Client: The target is single-stranded DNA-binding protein from Trichomonascaceae: MLKTFARSFSSTSKRADLAKFTAIGRIGSDIEISTSKNNVQYVRYPLAVQTTKSETSWFNITVFDERAIDFMSQYLNRGSTVYVEADASMSNYTSTAGENRHSLQLVQSTISPIIYRNKREDVEGEANAEA

The starting nanobody, numbered sequentially, is: QVQLQESGGGLVQAGGSLRLSCATSTHISNLIWAAWFRQAPGKEREFVAVLILRTGLTDYANSVKNRFTISRDNAKNTVYLQMNSLKPEDTAVYYCAAWGPRYSSSGNPYAPNWGQGTQVTVSS

The two are predicted to dock like this:
């Protein structure tokens, strides 16, 4: 079979398909480490992304990479602005009511903080008000 | 790991314009994001603008939105900040920062490298 670059996705390629999520957004919760039933540590956090002038989209990001978990739990706070890449997939399940449902799964592959929310800065900026 | 060199700062009258340049020591395609920050006397360093180099996506601090534009020239491995309608409040040292997976700060793969800064002074 003759293949051209215009048909690179046909049956002769060894390339895996690709589904990636890329965003700049703000971390919407404190970073908390969870443990799965199989004793795997992970972080799941909401990422707020302003998609229009008046609309914010919320994406749940799951992190399994131990180095990223350690870094995020130590240094990132709610409100930090981050660049995120994630592998995207659809998870299918049956709801309690018996309905077939689909859930977007986003597994973080890359994170780079752009703006840290500094607890010391926030406290000092509001120090006379609370502490 | 990556060296960043800012230039183009100086003294300008209010309402004027300046363009800052940030030359990178690597091909810009090796970087994921580049950004400008600024620090005024007696204040914390603050975010100004970010460019996601692969997608062209940008974001800006509210204080500079519609006045400042971040851009790049891939052939020159340079990121720019075009600053229009300058105000005295824009007076600061402006810093370039850039990050990529192989071009993070020493010892911290999540942190960017920083330039030395360039002074912008806006007189009334």
């Amino acid at each position: 079979m003759l293949k051209t670059f215009a048909r690179s996705f046909s049956s002769t390629s060894k390339r895996a398909d690709l589904a990636k999520f890329t965003a700049i957004g703000r971390i919407g919760s404190d970073i908390e480490i969870s443990t799965s039933k199989n004793n795997v540590q992970y972080v799941r956090y909401p990422l707020a992304v302003q998609t229009t002038k008046s609309e914010t989209s919320w994406f749940n990001i799951t992190v399994f990479d131990e180095r990223a978990i350690d870094f995020m739990s130590q240094y990132l706070n709610r409100g930090s602005t981050v660049y995120v890449e994630a592998d995207a997939s659809m998870s299918n399940y049956t709801s309690t009511a018996g309905e077939n449902r689909h859930s977007l799964q986003l597994v973080q592959s890359t994170i780079s903080p752009i703006i840290y929310r500094n607890k010391r800065e926030d406290v000092e900026g509001e120090a006379n008000a609370e502490a | 790991q990556v060296q960043l060199q800012e230039s183009g700062g100086g003294l300008v009258q209010a309402g004027g314009s300046l363009r800052l340049s940030c030359a990178t020591s690597t091909h810009i395609s090796n970087l994921i994001w580049a950004a400008w920050f600024r620090q005024a006397p007696g204040k914390e360093r603050e975010f100004v603008a970010v460019l996601i180099l692969r997608t062209g996506l940008t974001d800006y601090a509210n204080s500079v939105k519609n006045r400042f534009t971040i851009s790049r020239d891939n052939a020159k491995n340079t990121v720019y900040l075009q600053m229009n309608s300058l105000k005295p409040e824009d007076t600061a040292v402006y810093y370039c920062a850039a990050w990529g997976p192989r071009y993070s700060s020493s010892g911290n793969p999540y942190a960017p490298n920083w330039g030395q800064g360039t002074q912008v002074t806006v007189s009334s």

Consultant: All structures and outcomes here are computed predictions, untested by experiment.

Client: What does the first step, I52L+D59V+Y110T in the binder, do?

Consultant: Binder I52 rests against target I24 and Y83, while D59 has no steady partner. Binder Y110 contacts target R67, A68, F71 and I111, hydrogen-bonding to A68's backbone. The modelled interface deteriorates. The nanobody sits differently: L52 keeps its partners and V59 reaches target I24, but T110 only grazes target T4. Losing the tyrosine's broad contact may be the cost.

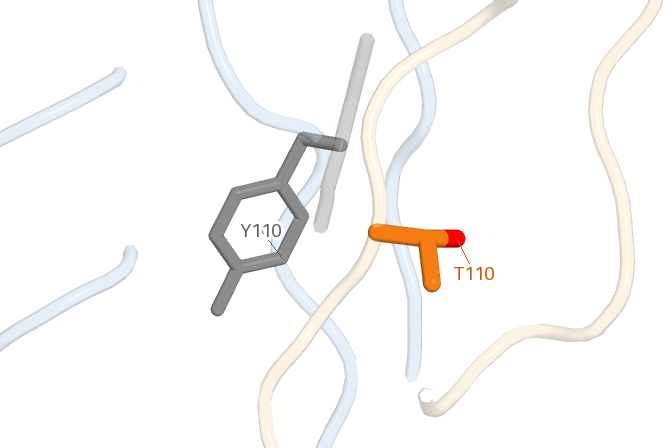
Y110T is shown with the old binder laid onto the new pose, old side chain gray and new orange; target residues, blue elsewhere, are too distant to draw. These views use one predicted model apiece and draw its polar contacts as dashes; some don't hold up in repeat predictions, and the text doesn't count them.

Client: What about W33M+W99L+Y110H?

Consultant: Besides Y110, this replaces binder W33, which contacts target Y83 and I114 and hydrogen-bonds to S112, and binder W99, which lies against target T110 and S112. Computed binding goes down sharply from the start. No reliable pose emerges, perhaps because three large aromatic side chains shrink together.

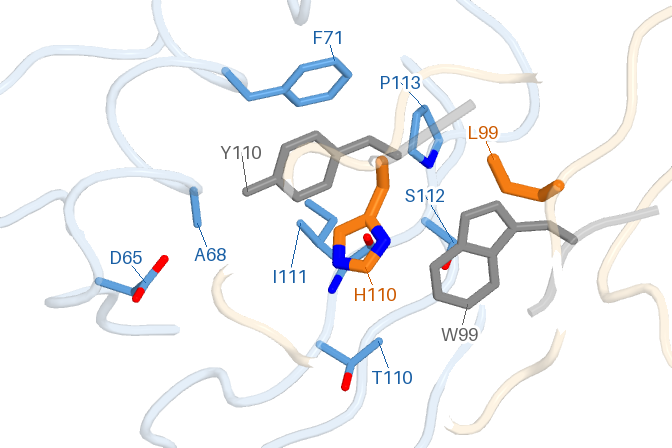
Y110H and W99L appear with target residues including F71, T110 and S112.

Client: And I32P+I52P+Y110D?

Consultant: Binder I32 and I52 both touch target Y83, and Y110 covers the patch around target F71. The predicted effect is strongly negative, and the binder's placement becomes uncertain. Prolines may distort the loops, and aspartate may suit that largely nonpolar patch poorly.

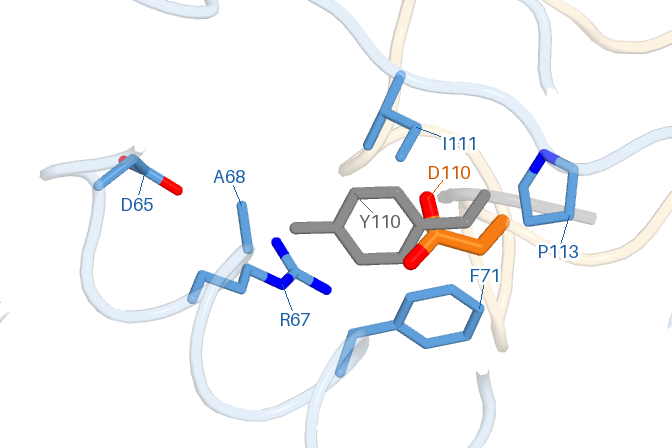
Y110D is laid onto the earlier pose, beside target R67, A68, F71 and I111.

Client: How does W33I+L57M+N108R fare?

Consultant: Binder W33 bonds to target S112, binder N108 brushes target F71, and L57 has no lasting contact. The modelled interaction gets much weaker, with no dependable pose to inspect. Isoleucine cannot supply tryptophan's side-chain hydrogen bond, which may contribute.

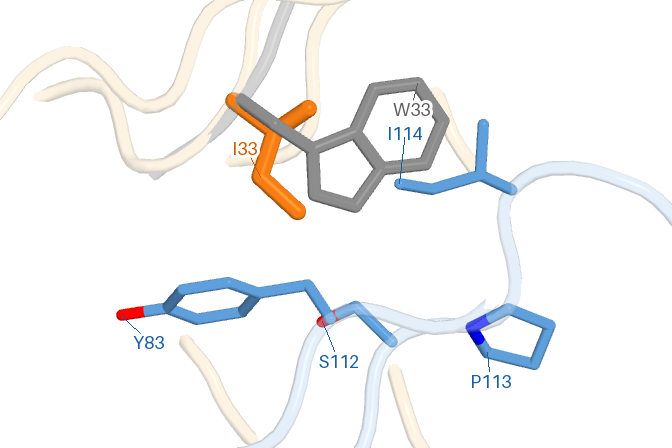
W33I is drawn with target Y83, S112, P113 and I114.

Client: What happens with I32V+I52S+L57V?

Consultant: The binder's two isoleucines share target Y83, with I52 also reaching target I24; L57 lacks a steady partner. This variant is far inferior by the score and cannot be placed reliably. Smaller side chains, one polar, plausibly leave that hydrophobic surface poorly covered.

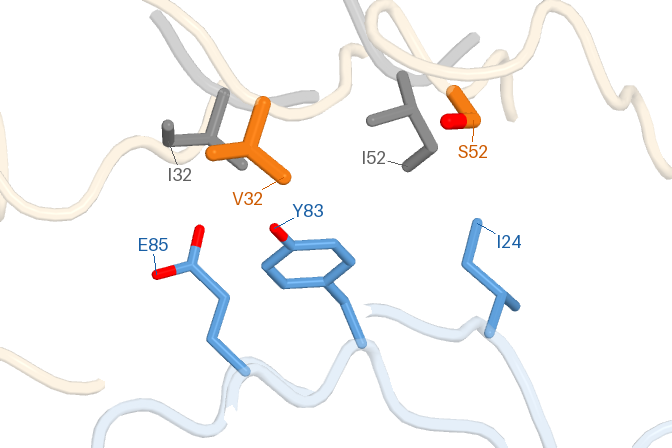
I32V and I52S appear beside target I24, Y83 and E85.

Client: And V50Y+W99Y+Y110K?

Consultant: Binder V50 skims target I24 and I114, W99 meets target T110 and S112, and Y110 occupies the target's F71 patch. The modelled interface deteriorates badly, leaving no trustworthy pose. Tyrosine might crowd position 50, and lysine might be repelled by target R67.

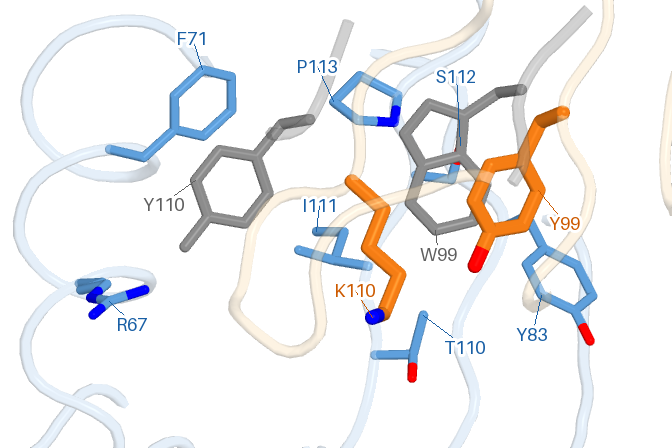
Y110K and W99Y are shown with target residues including R67, F71 and S112.

Client: What does W33A+W99M+Y110G give?

Consultant: It removes the binder rings that meet the target around S112 and F71. Computed binding goes down steeply, so the start remains the best design so far. No clear arrangement is predicted, probably because so much contact surface disappears.

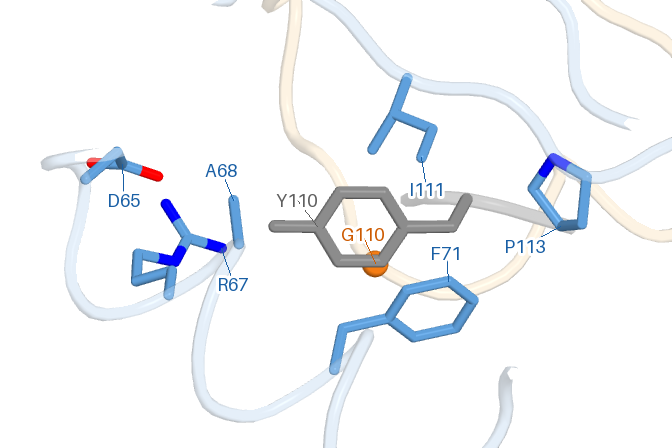
Y110G appears with target residues including R67, A68, F71 and I111.

Client: How about W99M+G107P+N108G?

Consultant: In the binder's CDR3 loop, W99 lies on target T110 and S112, G107 has no stable contact, and N108 grazes target F71. The modelled interface improves, making this the best design so far.

The pose shifts. M99 only brushes target S112 and P113, while P107 and G108 skim target Y75. Binder I32 gains target S112, binder T55 gains target T22, and W33 hydrogen-bonds to the backbone of target P113. Y110 loses target R67 and its bond to A68. The benefit may come from reseating the binder, though no single mutation can be credited.

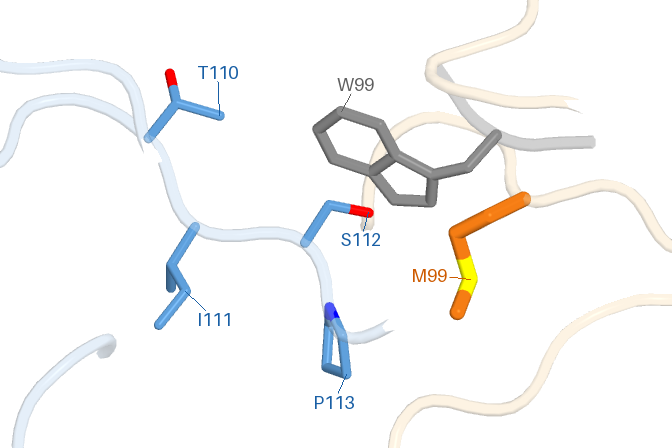
W99M is drawn with target T110, I111, S112 and P113.

Client: From that design, what does V50L+L57I+G108N do?

Consultant: Binder V50 now sits against target I114, L57 spans target T22, A23 and I24, and G108 brushes target Y75. The predicted effect is strongly negative. L50 keeps I114, but I57 merely grazes I24 and N108 has no steady partner. As the pose moves, binder F47, D59 and P109 lose target I114, I24 and Y75, respectively. Side-chain shape seems to matter here, beyond hydrophobicity.

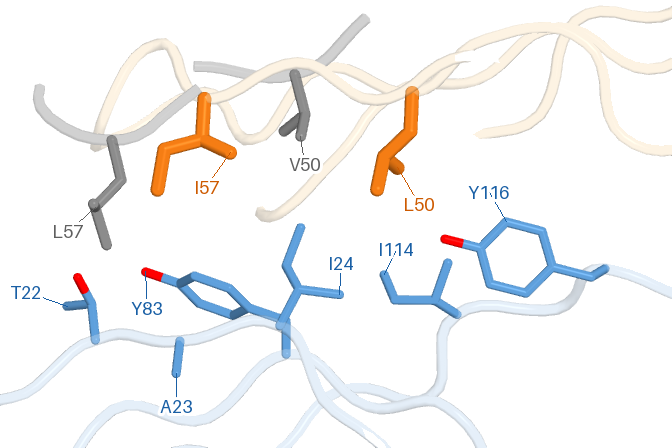
L57I and V50L appear with target residues including T22, A23, I24 and I114.

Client: And T55I+L57Y?

Consultant: Both binder residues touch target T22, with L57 extending over A23 and I24. The modelled interaction gets much weaker. I55 retains T22, but Y57 holds only I24, and binder V50 and D59 lose target I114 and I24, respectively. The ring may fit this strand less well than leucine.

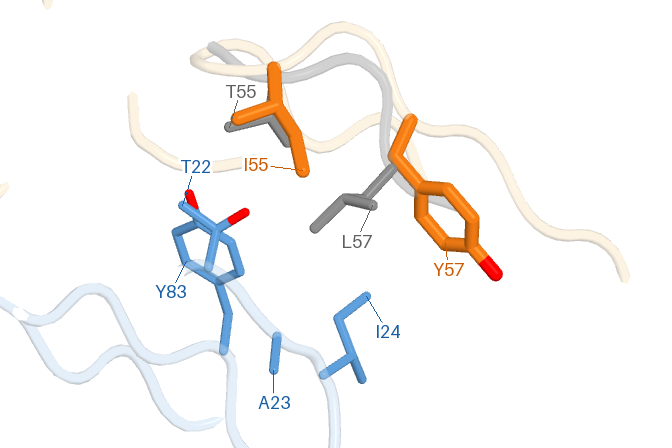
L57Y and T55I are shown beside target T22, A23, I24 and Y83.

Client: What comes of V50M+T55R+A111V?

Consultant: Binder V50 contacts target I114, T55 contacts target T22, and A111 has no regular partner. The result is far inferior by the score. Without a credible pose, crowding by the longer side chains is only a guess.

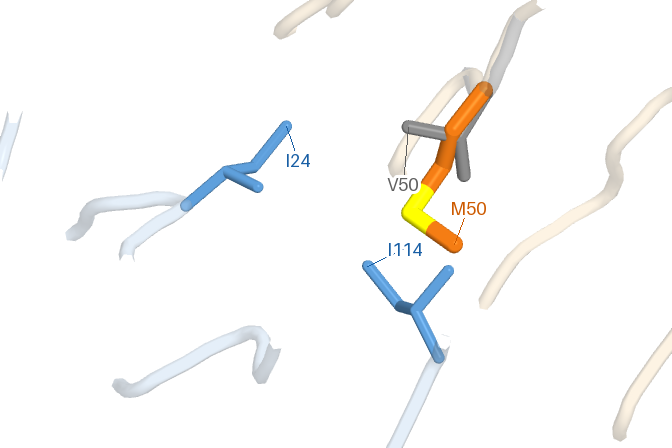
V50M is laid onto the earlier pose, near target I24 and I114.

Client: And V50I+R102Q+P107L?

Consultant: Binder V50 rests on target I114, while R102 and P107 lightly touch target F71 and Y75, respectively. Computed binding goes down. I50 keeps I114, L107 settles against Y75, and Q102 makes no lasting contact. The shifted pose separates binder T55, L57 and D59 from target T22, A23 and I24, respectively, which probably outweighs the gain.

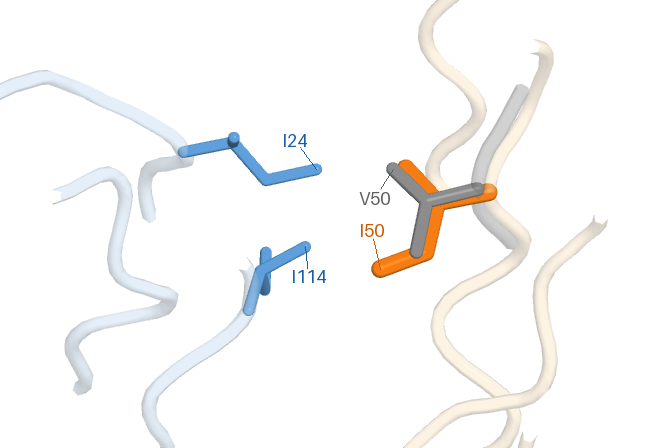
V50I appears with target I24 and I114.

Client: What about I32V+T58S+Y110H?

Consultant: Binder I32 touches target Y83 and S112, and T58 grazes target I24. Y110 lies against target F71 and P113, with a backbone hydrogen bond to target Y116. Computed binding is essentially unchanged, and these mutations are not kept. V32 retains only Y83, S58 still grazes I24, and H110 just brushes Y116. New contacts may compensate: binder P107 meets target R67 and A68, and binder P109 meets target F71.

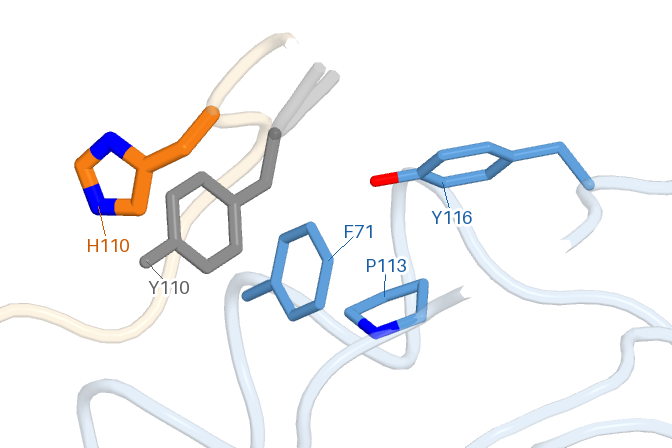
Y110H is drawn with target F71, P113 and Y116.

Client: How does A34M+P101G do?

Consultant: Neither binder residue touches the target steadily. The predicted effect is positive, and both mutations are carried forward. The replacements make no steady contact either, so contacts do not explain the gain.

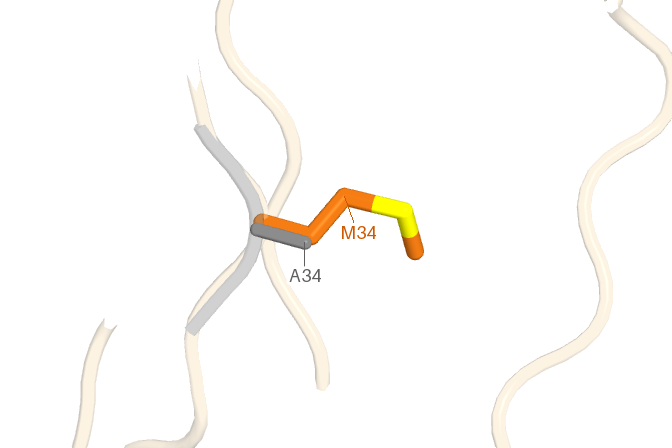
A34M is shown with no target residue near enough to draw.

Client: And L31F+Y110L+A111T on top of that?

Consultant: Binder L31 and A111 lack stable partners; Y110 contacts target F71 and has its backbone bond to target Y116. The modelled interaction gets stronger, and these mutations stay. L110 keeps both contacts and adds target P113, while F31 and T111 remain without steady partners. Binder Y103 gains target R67 and F71. Leucine may leave it more room, though this step does not isolate that effect.

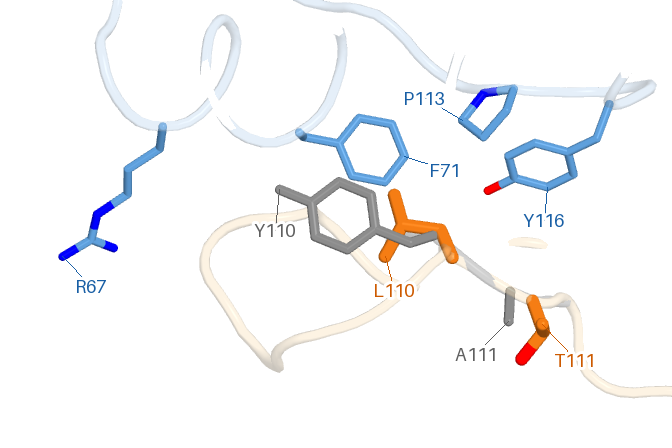
Y110L and A111T appear with target R67, F71, P113 and Y116.

Client: Which design is best overall?

Consultant: That last one, far superior to the start by the score and with a confidently predicted interface. It carries L31F+A34M+W99M+P101G+G107P+N108G+Y110L+A111T: QVQLQESGGGLVQAGGSLRLSCATSTHISNFIWMAWFRQAPGKEREFVAVLILRTGLTDYANSVKNRFTISRDNAKNTVYLQMNSLKPEDTAVYYCAAMGGRYSSSPGPLTPNWGQGTQVTVSS

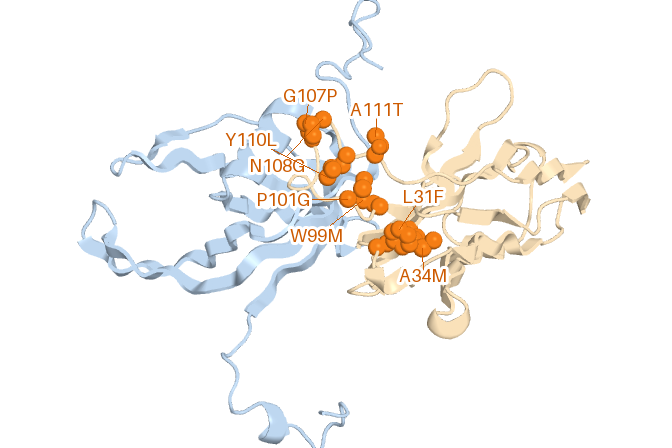
The final complex shows the target in pale blue and the binder in pale orange, with side chains changed from the start as orange spheres.

Client: So what does this target want from a binder?

Consultant: The predictions favor hydrophobic cover on the target's strands: binder F47 and V50 on target I114, and binder I52 and L57 on target I24 and Y83. Binder W33 adds hydrogen bonds to target S112 and P113's backbone, compact T55 meets target T22, and positively charged R54 forms a salt bridge with target E85.

Along the target's helix, they favor aromatic Y103 against target F71 and hydrogen-bonded to target D65, with nonpolar L110 also on F71 and P109 on target Y75.

They disfavor combinations that replace binder W33, I52 or L57, enlarge V50, or put a charged or very small residue at binder position 110. Every step changes several residues, so these preferences for individual positions remain inferences.